The target was an NlpE-like protein from Roseateles, and the sequence used may represent just one domain of it.

Target sequence: MRRPLLLNWALALCYSCSLLACAQAPGALAALPQIQSITLERDCFGCSRGSRLQLQSDGLLTLTLSGKARHGTVDQVSQGRLAAGDFERLCRLLQEQGFFALPERIADADLQDGAWTLITVSGPNLDKQVFRRSEQAPAALQKIEAALDELQAKLPAQPR

The site lay mostly on β-strands and their adjoining loops, where the hydrophobic side chains of W116, L118 and F131 sat among charged ones such as E41, D43, R105, D127 and R133. The binder was a nanobody of 124 residues.

Starting binder: QVQLVESGGGLVQAGGSLKVSCAASGRTSSRYRFAWFRQAPGKEREFVSGIIWVDVIYYADSVKGRFTISRDNTKNTVSLQMDSLKPEDTAVYYCAAVKDNPLNIERLEKMDYWGQGTQVTVSS

Here is the predicted structure of the unmutated complex.
């Protein structure tokens, strides 16, 4: 009785589960959540589209541009693949920058209609959001947003 | 899992004011974004106003400057203050909610939950 294909699928599932090693320290896994998805959403007053960049632990990268009727814009979706290790590096960056200790809301009291960002990090036992509407991001968010922008730039340019 | 109940509808004269409220109950969370939609007789349901948290607010052009949306997270309520009412504002007003996708706030086809509506009638 031979089951080599089932073993190969099991190993593939184990390799997909190896993205659970977004936790960088074995003894810290109970304190470090397993990350399956990272999402950056943005909108602003006068922006012709809002944007949602989603990264999944299986390497899928999706950019959704949400159209607005008053600007005459329609929805657009682009997809791509993360290079090997990119998702893990982003998870390490989140941990290094103390993302999970950030307050859920960072807003300047005197910004009423400023641009905003929302970063969502999700997994089986994890659901953390950080909303920001401020002229300056905290240094941690500046680094995280810059890393996400670099990954988004690898997607094809969007038609007008 | 989430129930939305509107209240505060009624009859008001043109130029008057009215406040409608929406109470959310059940398995709520801070992740829900809320919107008001309205439907006049013989017309399609249309977006009126939406609120993401307490301070990211969207208005339809037809109500901007006259209507004010607000949210009280401690009471799980969303309110719509309607000033300078016109006969054209006559409609059933519906509260709606969407989770996790704030960019869907104006998209009636993307709402997860709906209230049953409250009638607002503006007489000449």
């Amino acid at each position: 009785m031979r089951r080599p294909l089932l073993l190969n699928w099991a190993l593939a599932l184990c390799y997909s589960c190896s993205l659970l090693a977004c936790a960088q320290a074995p003894g810290a896994l109970a304190a470090l959540p397993q990350i399956q998805s990272i999402t950056l959403e943005r909108d602003c007053f006068g922006c012709s589209r809002g944007s949602r960049l989603q990264l999944q632990s299986d390497g899928l990268l999706t950019l959704t541009l949400s159209g607005k009727a008053r600007h005459g814009t329609v929805d657009q979706v682009s997809q791509g693949r993360l290079a090997a290790g990119d998702f893990e590096r982003l998870c390490r960056l989140l941990q290094e920058q103390g993302f999970f200790a950030l307050p859920e809301r960072i807003a300047d009291a005197d910004l009423q209609d400023g641009a905003w960002t929302l970063i969502t990090v999700s997994g089986p036992n994890l659901d953390k959001q950080v909303f920001r509407r401020s002229e300056q991001a905290p240094a941690a968010l500046q680094k995280i947003e810059a890393a996400l922008d670099e990954l988004q730039a690898k997607l094809p340019a969007q038609p007008r | 899992q989430v129930q939305l109940v509107e209240s505060g509808g009624g009859l008001v004269q043109a130029g008057g004011s009215l406040k409608v409220s929406c109470a959310a109950s059940g398995r709520t969370s801070s992740r829900y974004r809320f919107a008001w939609f309205r439907q006049a007789p013989g017309k399609e349901r249309e977006f009126v106003s939406g609120i993401i948290w307490v301070d990211v607010i969207y208005y339809a052009d037809s109500v901007k400057g006259r209507f004010t949306i607000s949210r009280d997270n401690t009471k799980n309520t969303v309110s719509l203050q309607m000033d300078s009412l016109k006969p054209e504002d006559t409609a059933v007003y519906y509260c709606a909610a969407v989770k996790d996708n704030p960019l869907n706030i104006e998209r009636l086809e993307k709402m997860d939950y709906w209230g049953q509506g409250t009638q607002v009638t503006v007489s000449s």

Residues are numbered sequentially along each chain, without an antibody numbering scheme. Every structure and outcome here was predicted by computation, and none was tested experimentally.

In the starting model, the binder's CDR1 reached target D127 and Q129 through R31. In CDR2, W53 and V56 lay against the hydrophobic patch, D55 paired with target R105 and R133, and Y58 hydrogen-bonded to target D43. CDR3 contributed nonpolar contacts from P102 and L103, and a salt bridge from R107 to target D75. Each trial altered the best design so far, called the reference, and all substitutions were in the binder.

The first trial, R31L in CDR1, appeared detrimental to predicted binding. The arginine had formed a salt bridge with target D127 and hydrogen bonds to that residue's backbone and to Q129. Leucine, shorter and uncharged, could supply none of these and found no lasting contact. Binder Y32 and R33 picked up interactions with target E41, while D55 lost its salt bridge to target R133. The gains apparently could not make up for the arginine, and the starting design remained the reference.

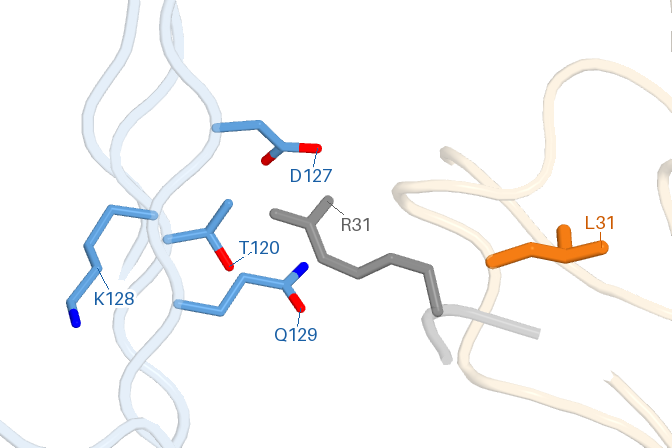
R31L near target D127 and Q129, with the old side chain in gray, the new one in orange and target residues in blue. Dashes in these pictures mark polar contacts in a single prediction; the text counts only contacts that most of the models share.

The D55E variant's predicted grip on the target was no tighter or looser than before. Glutamate at this CDR2 position kept the salt bridges to target R105 and R133 and the backbone hydrogen bond to R133, and it also rested against F131. The charge thus seemed to work with either side-chain length. With no clear gain, the substitution was not kept.

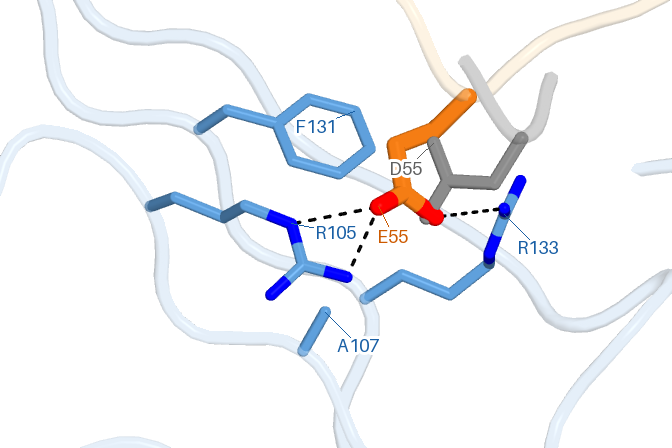
D55E with target R105, F131 and R133.

With R31K and Y58F together, the binder likely ranked far below the reference, and it could no longer be placed reliably on the target. Lysine kept the charge at 31 but lacked the branched guanidinium group that lets arginine donate several hydrogen bonds. Phenylalanine at 58, in CDR2, lacked the hydroxyl that had bonded to target D43. Either change could have mattered, and both were discarded.

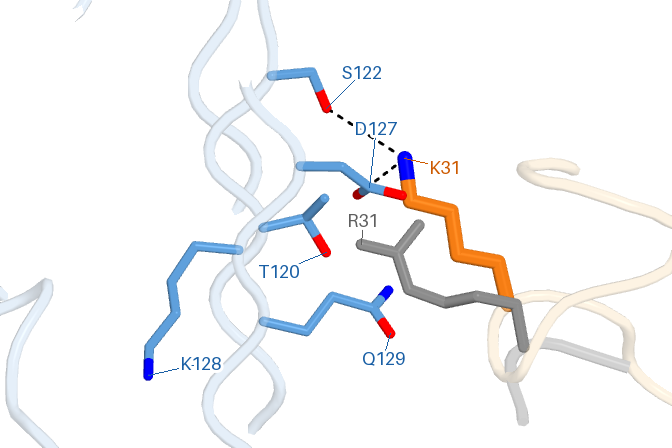
R31K with target residues including D127, K128 and Q129.

D100W, in CDR3, was predicted to be a large regression from the reference. The aspartate had only grazed target E41 and Q129, yet with tryptophan there was no dependable model of the complex. The loss of such faint contacts did not explain this, although a bulky ring might have crowded the interface or altered the loop.

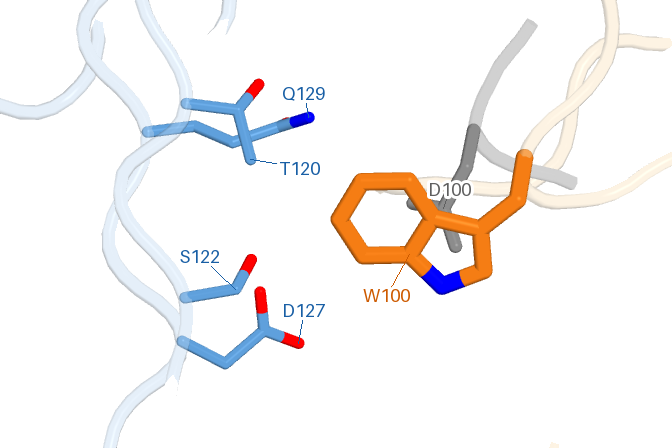
D100W, with the variant laid onto the earlier design's pose, near target T120, D127 and Q129.

W53I, in CDR2, appeared beneficial to binding in the model. Both tryptophan and isoleucine lay against target F131, so the hydrophobic contact survived with a much smaller side chain. Around it, binder D55 settled against F131 but lost its salt bridge to target R133, R33 paired with target E41, and L103 traded target D43 for E41. The smaller residue may have let the loops seat more comfortably. The R33 salt bridge was unlikely to be the whole reason, since it had also appeared with R31L and D55E. The W53I design became the reference.

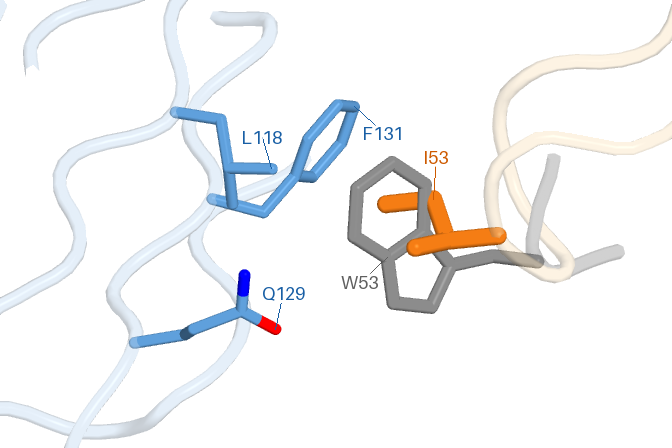
W53I with target L118, Q129 and F131.

The variant combining R31N and D100W had a looser predicted grip than the reference. Asparagine gave up the salt bridge to target D127 and the contact with Q129, and merely brushed R52, T120 and S122. This time the tryptophan found a place against target R52 and Q54, so the ring could be accommodated in some settings. Its new contacts apparently did not offset the cost of the paired change, and neither substitution was retained.

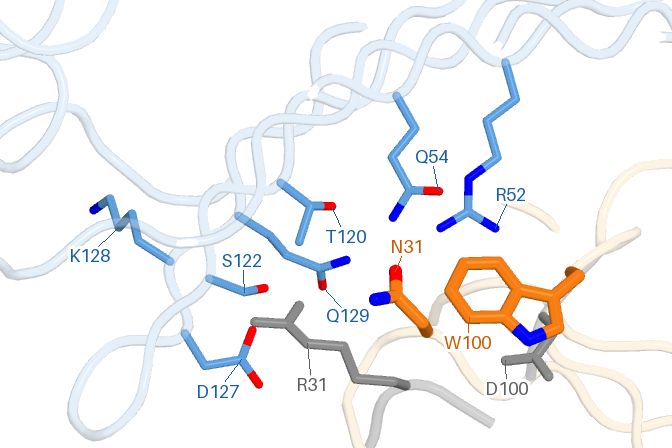
R31N and D100W with target residues including R52, Q54, D127 and Q129.

With I52V and Y58I, both in CDR2, the binder was expected to rank below the reference. Valine made firmer contact with target W116 than isoleucine had, whereas position 58 went from light contact with D43 and W116 to no consistent contact. The binder also lost the salt bridge from R33 to target E41, the contact of D55 with F131, and a hydrogen bond from N104 to the backbone of G67. These scattered losses suggested a shift in seating, which could not be assigned to either substitution alone.

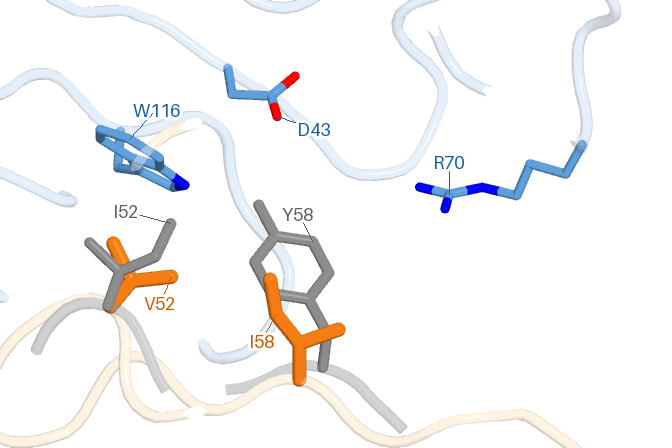
I52V and Y58I with target D43, R70 and W116.

E106L, in CDR3, was computed to be a large step back from the reference. Neither glutamate nor leucine kept any regular contact with the target, so direct interactions offered no explanation. Elsewhere, binder R31 lost its packing against target Q129, L103 left S51, and N104 lost its bond to the G67 backbone. The glutamate may have supported the shape or charge balance of the loop, and it stayed in place.

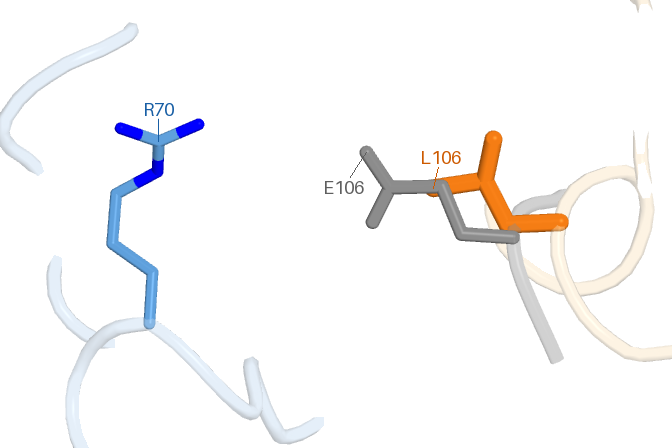
E106L with target R70.

R33K, in CDR1, appeared strongly detrimental to predicted binding. Lysine formed a salt bridge with target E41 just as arginine had, so the contacts did not account for the drop. Arginine's flat, hydrogen-bonding tip might have helped organize the neighboring loops. Conserving a charge was evidently not enough here, and R33 was retained.

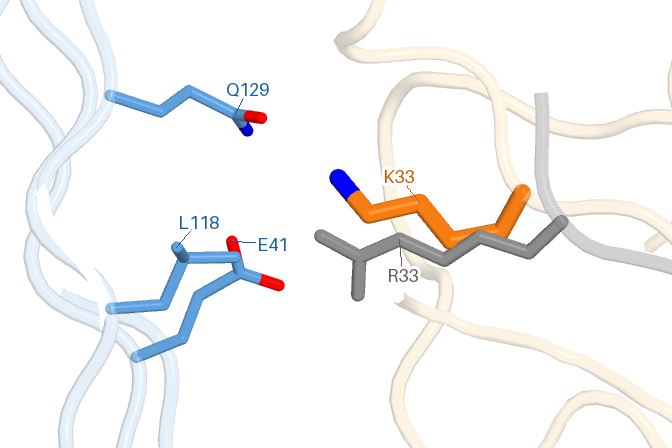
R33K with target E41, L118 and Q129.

The L103F variant's modelled grip on the target was tighter than before. Leucine at this CDR3 position had lain among target E41, G50, S51 and W116, but phenylalanine occupied a different spot, against T64 and D75. Binder P102 now leaned on target R52, and N104 exchanged its hydrogen bond to G67 for one from its own backbone to S66. A salt bridge from binder K110 to target D75 was lost. The broad ring seemed to favor a better arrangement of CDR3 along the strand carrying T64 and S66. L103F joined W53I in the reference.

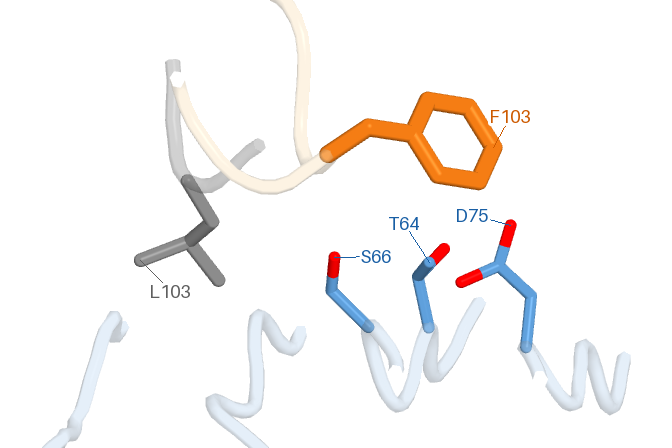
L103F, with the old binder laid onto the new pose, beside target T64, S66 and D75.

With P102T, the binder likely ranked far below the reference. Proline had rested against target R52 and T64, while threonine hydrogen-bonded to E41 and touched W116 in a shifted pose. Binder F103 moved from target T64 and D75 to R42 and D43, and the backbone bond from N104 to S66 disappeared. Proline restricts the backbone, and that rigidity plausibly held CDR3 in its favorable arrangement. The proline was kept.

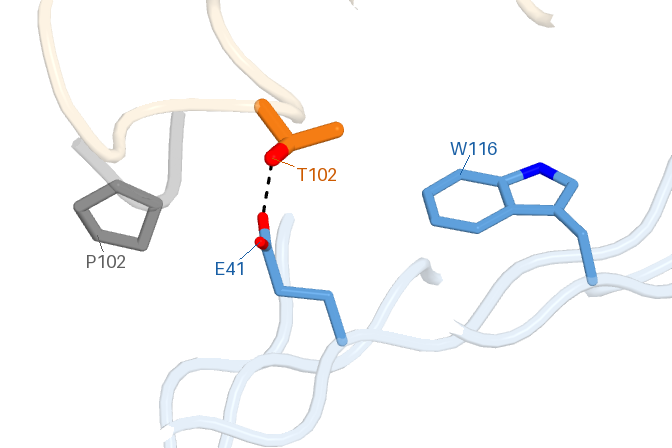
P102T, with the old binder laid onto the new pose, beside target E41 and W116.

R31M with D55N was predicted to be a severe regression, leaving no trustworthy placement for the binder. Both replacements roughly preserved shape while removing charge. Methionine could not form the salt bridge to target D127, nor asparagine the one to target R105. Losing both pairings was a plausible cause, though their separate costs were unknown, and the reference stood.

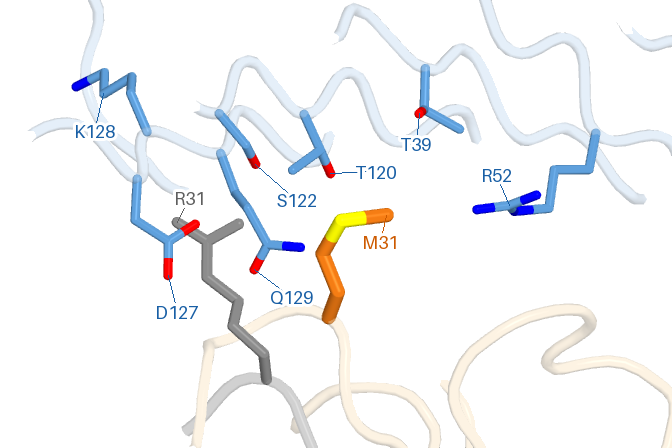
R31M with target residues including T120, D127 and Q129.

R31T with V56E appeared highly detrimental to predicted binding, and again the complex could not be modelled with confidence. Threonine was too short and lacked the charge to replace arginine at target D127. Glutamate introduced a charge where valine had nestled against target W116 and F131, a setting likely to penalize a carboxylate stripped of water. Since R31 changed too, the harm from V56E itself remained an inference. Both were dropped.

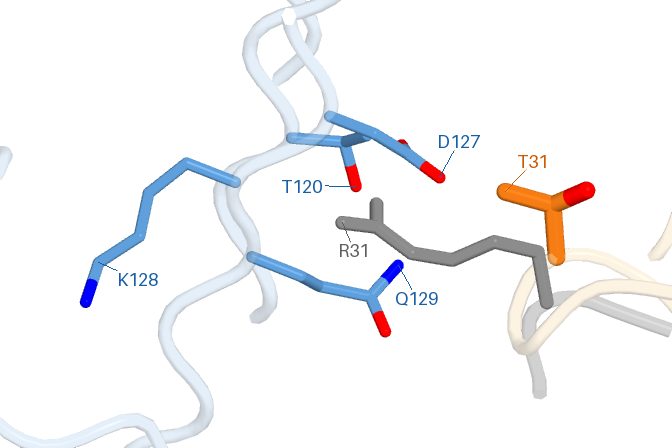
R31T, with the variant laid onto the earlier design's pose, near target T120, D127 and Q129.

The variant carrying V56I and N104I had a tighter predicted grip than the reference. At 56, in CDR2, the extra carbon of isoleucine reached target L118 while contact with W116 and F131 persisted. At 104, in CDR3, isoleucine preserved the backbone hydrogen bond to target S66 and added packing against that residue. Each enlarged an existing contact, but neither was tried alone, so the credit belonged to the pair. Both entered the reference.

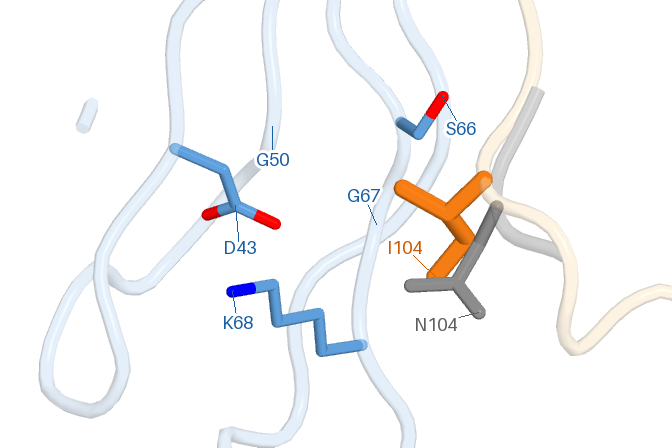
N104I with target residues including S66, G67 and K68.

With R31K alone, the binder was expected to rank below the reference. Lysine abandoned the salt bridge to target D127 and the hydrogen bond to Q129, and bonded to S37 instead. Binder D100 gained a salt bridge with target R52, apparently without making up the difference. Positive charge alone therefore seemed insufficient at 31, where arginine's reach and geometry let it engage D127 and Q129 together. The arginine stayed.

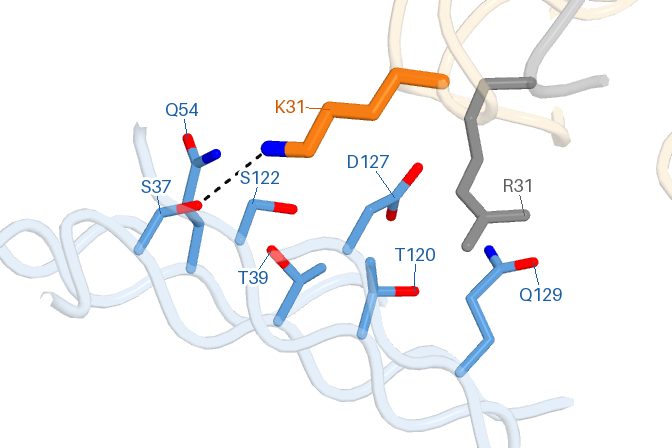
R31K with target residues including S37, D127 and Q129.

D55E, tried on this newer reference, amounted to no real change in predicted binding. Like aspartate, glutamate paired with target R105, lay against R105 and F131, and made the backbone hydrogen bond to R133. The position again seemed to tolerate either acid, and aspartate was kept.

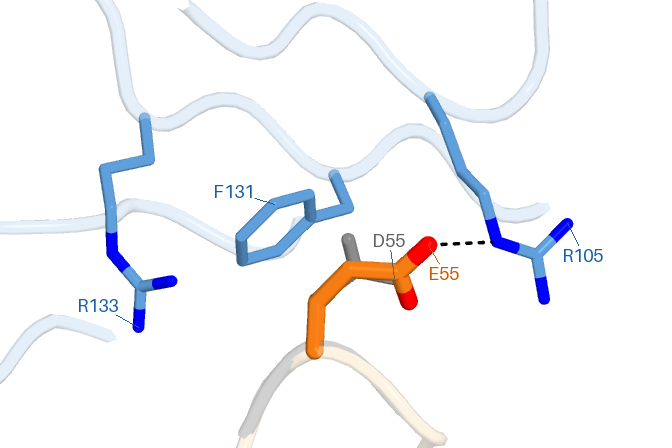
D55E with target R105, F131 and R133.

F103H appeared very detrimental to binding in the model. Phenylalanine had covered target T64, S66 and D75. The smaller, more polar histidine lay among D43, G50, S51, S66 and W116, close to where leucine had been, and hydrogen-bonded to the S51 backbone. The pose shifted, so that binder R31 lost target D127 and Q129 and came near the like charge of R52, while I56 lost L118. An aromatic ring was apparently not sufficient without phenylalanine's size and nonpolar character, and the substitution was rejected.

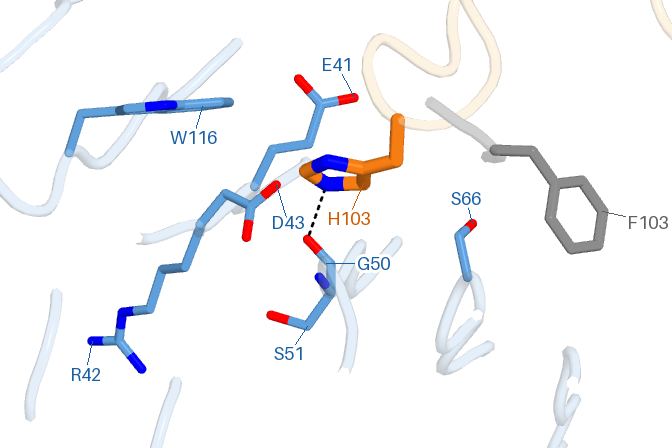
F103H, with the old binder laid onto the new pose, among target residues including D43, G50, S51, S66 and W116.

The best design overall carried W53I, V56I, L103F and N104I. It was predicted to bind far better than the starting nanobody, with a confidently modelled interface.

Final binder: QVQLVESGGGLVQAGGSLKVSCAASGRTSSRYRFAWFRQAPGKEREFVSGIIIVDIIYYADSVKGRFTISRDNTKNTVSLQMDSLKPEDTAVYYCAAVKDNPFIIERLEKMDYWGQGTQVTVSS

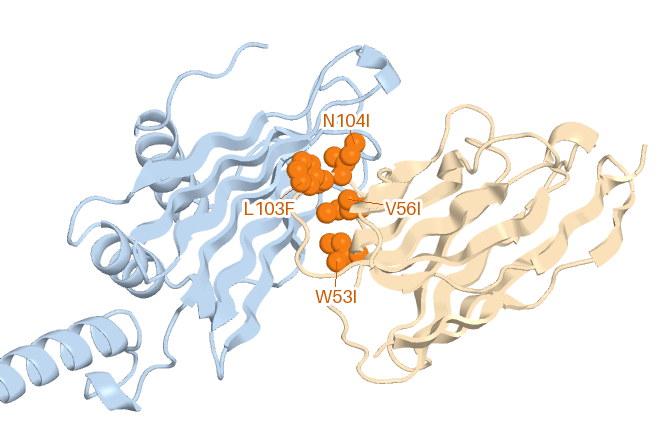
The final complex, with the target in pale blue, the binder in pale orange and the side chains that differ from the start as orange spheres.

For this target, the predictions favored a hydrophobic center surrounded by well-matched charges. In the binder's CDR2, isoleucines at 53 and 56 suited the patch formed by target W116, L118 and F131. In CDR3, the preferred run was proline at 102, phenylalanine at 103 and isoleucine at 104, lying along target R52, T64, S66 and D75, although the isoleucines at 56 and 104 were supported only as a pair. The favored charges were arginine at 31 for target D127 and Q129, arginine at 33 for target E41, and either acid at 55 for target R105. Binder Y58, D61 and R107 added polar contacts with target D43, R70 and D75, respectively, but none was varied on its own.

The predictions argued against replacing R31 or R33, even with lysine, and against threonine at 102 or histidine at 103. Less certainly, because these changes came in pairs, they disfavored a charge at 56, a neutral residue at 55 and loss of the tyrosine at 58. They also disfavored tryptophan at 100 and leucine at 106, so a position with little direct contact with the target was not necessarily free to change.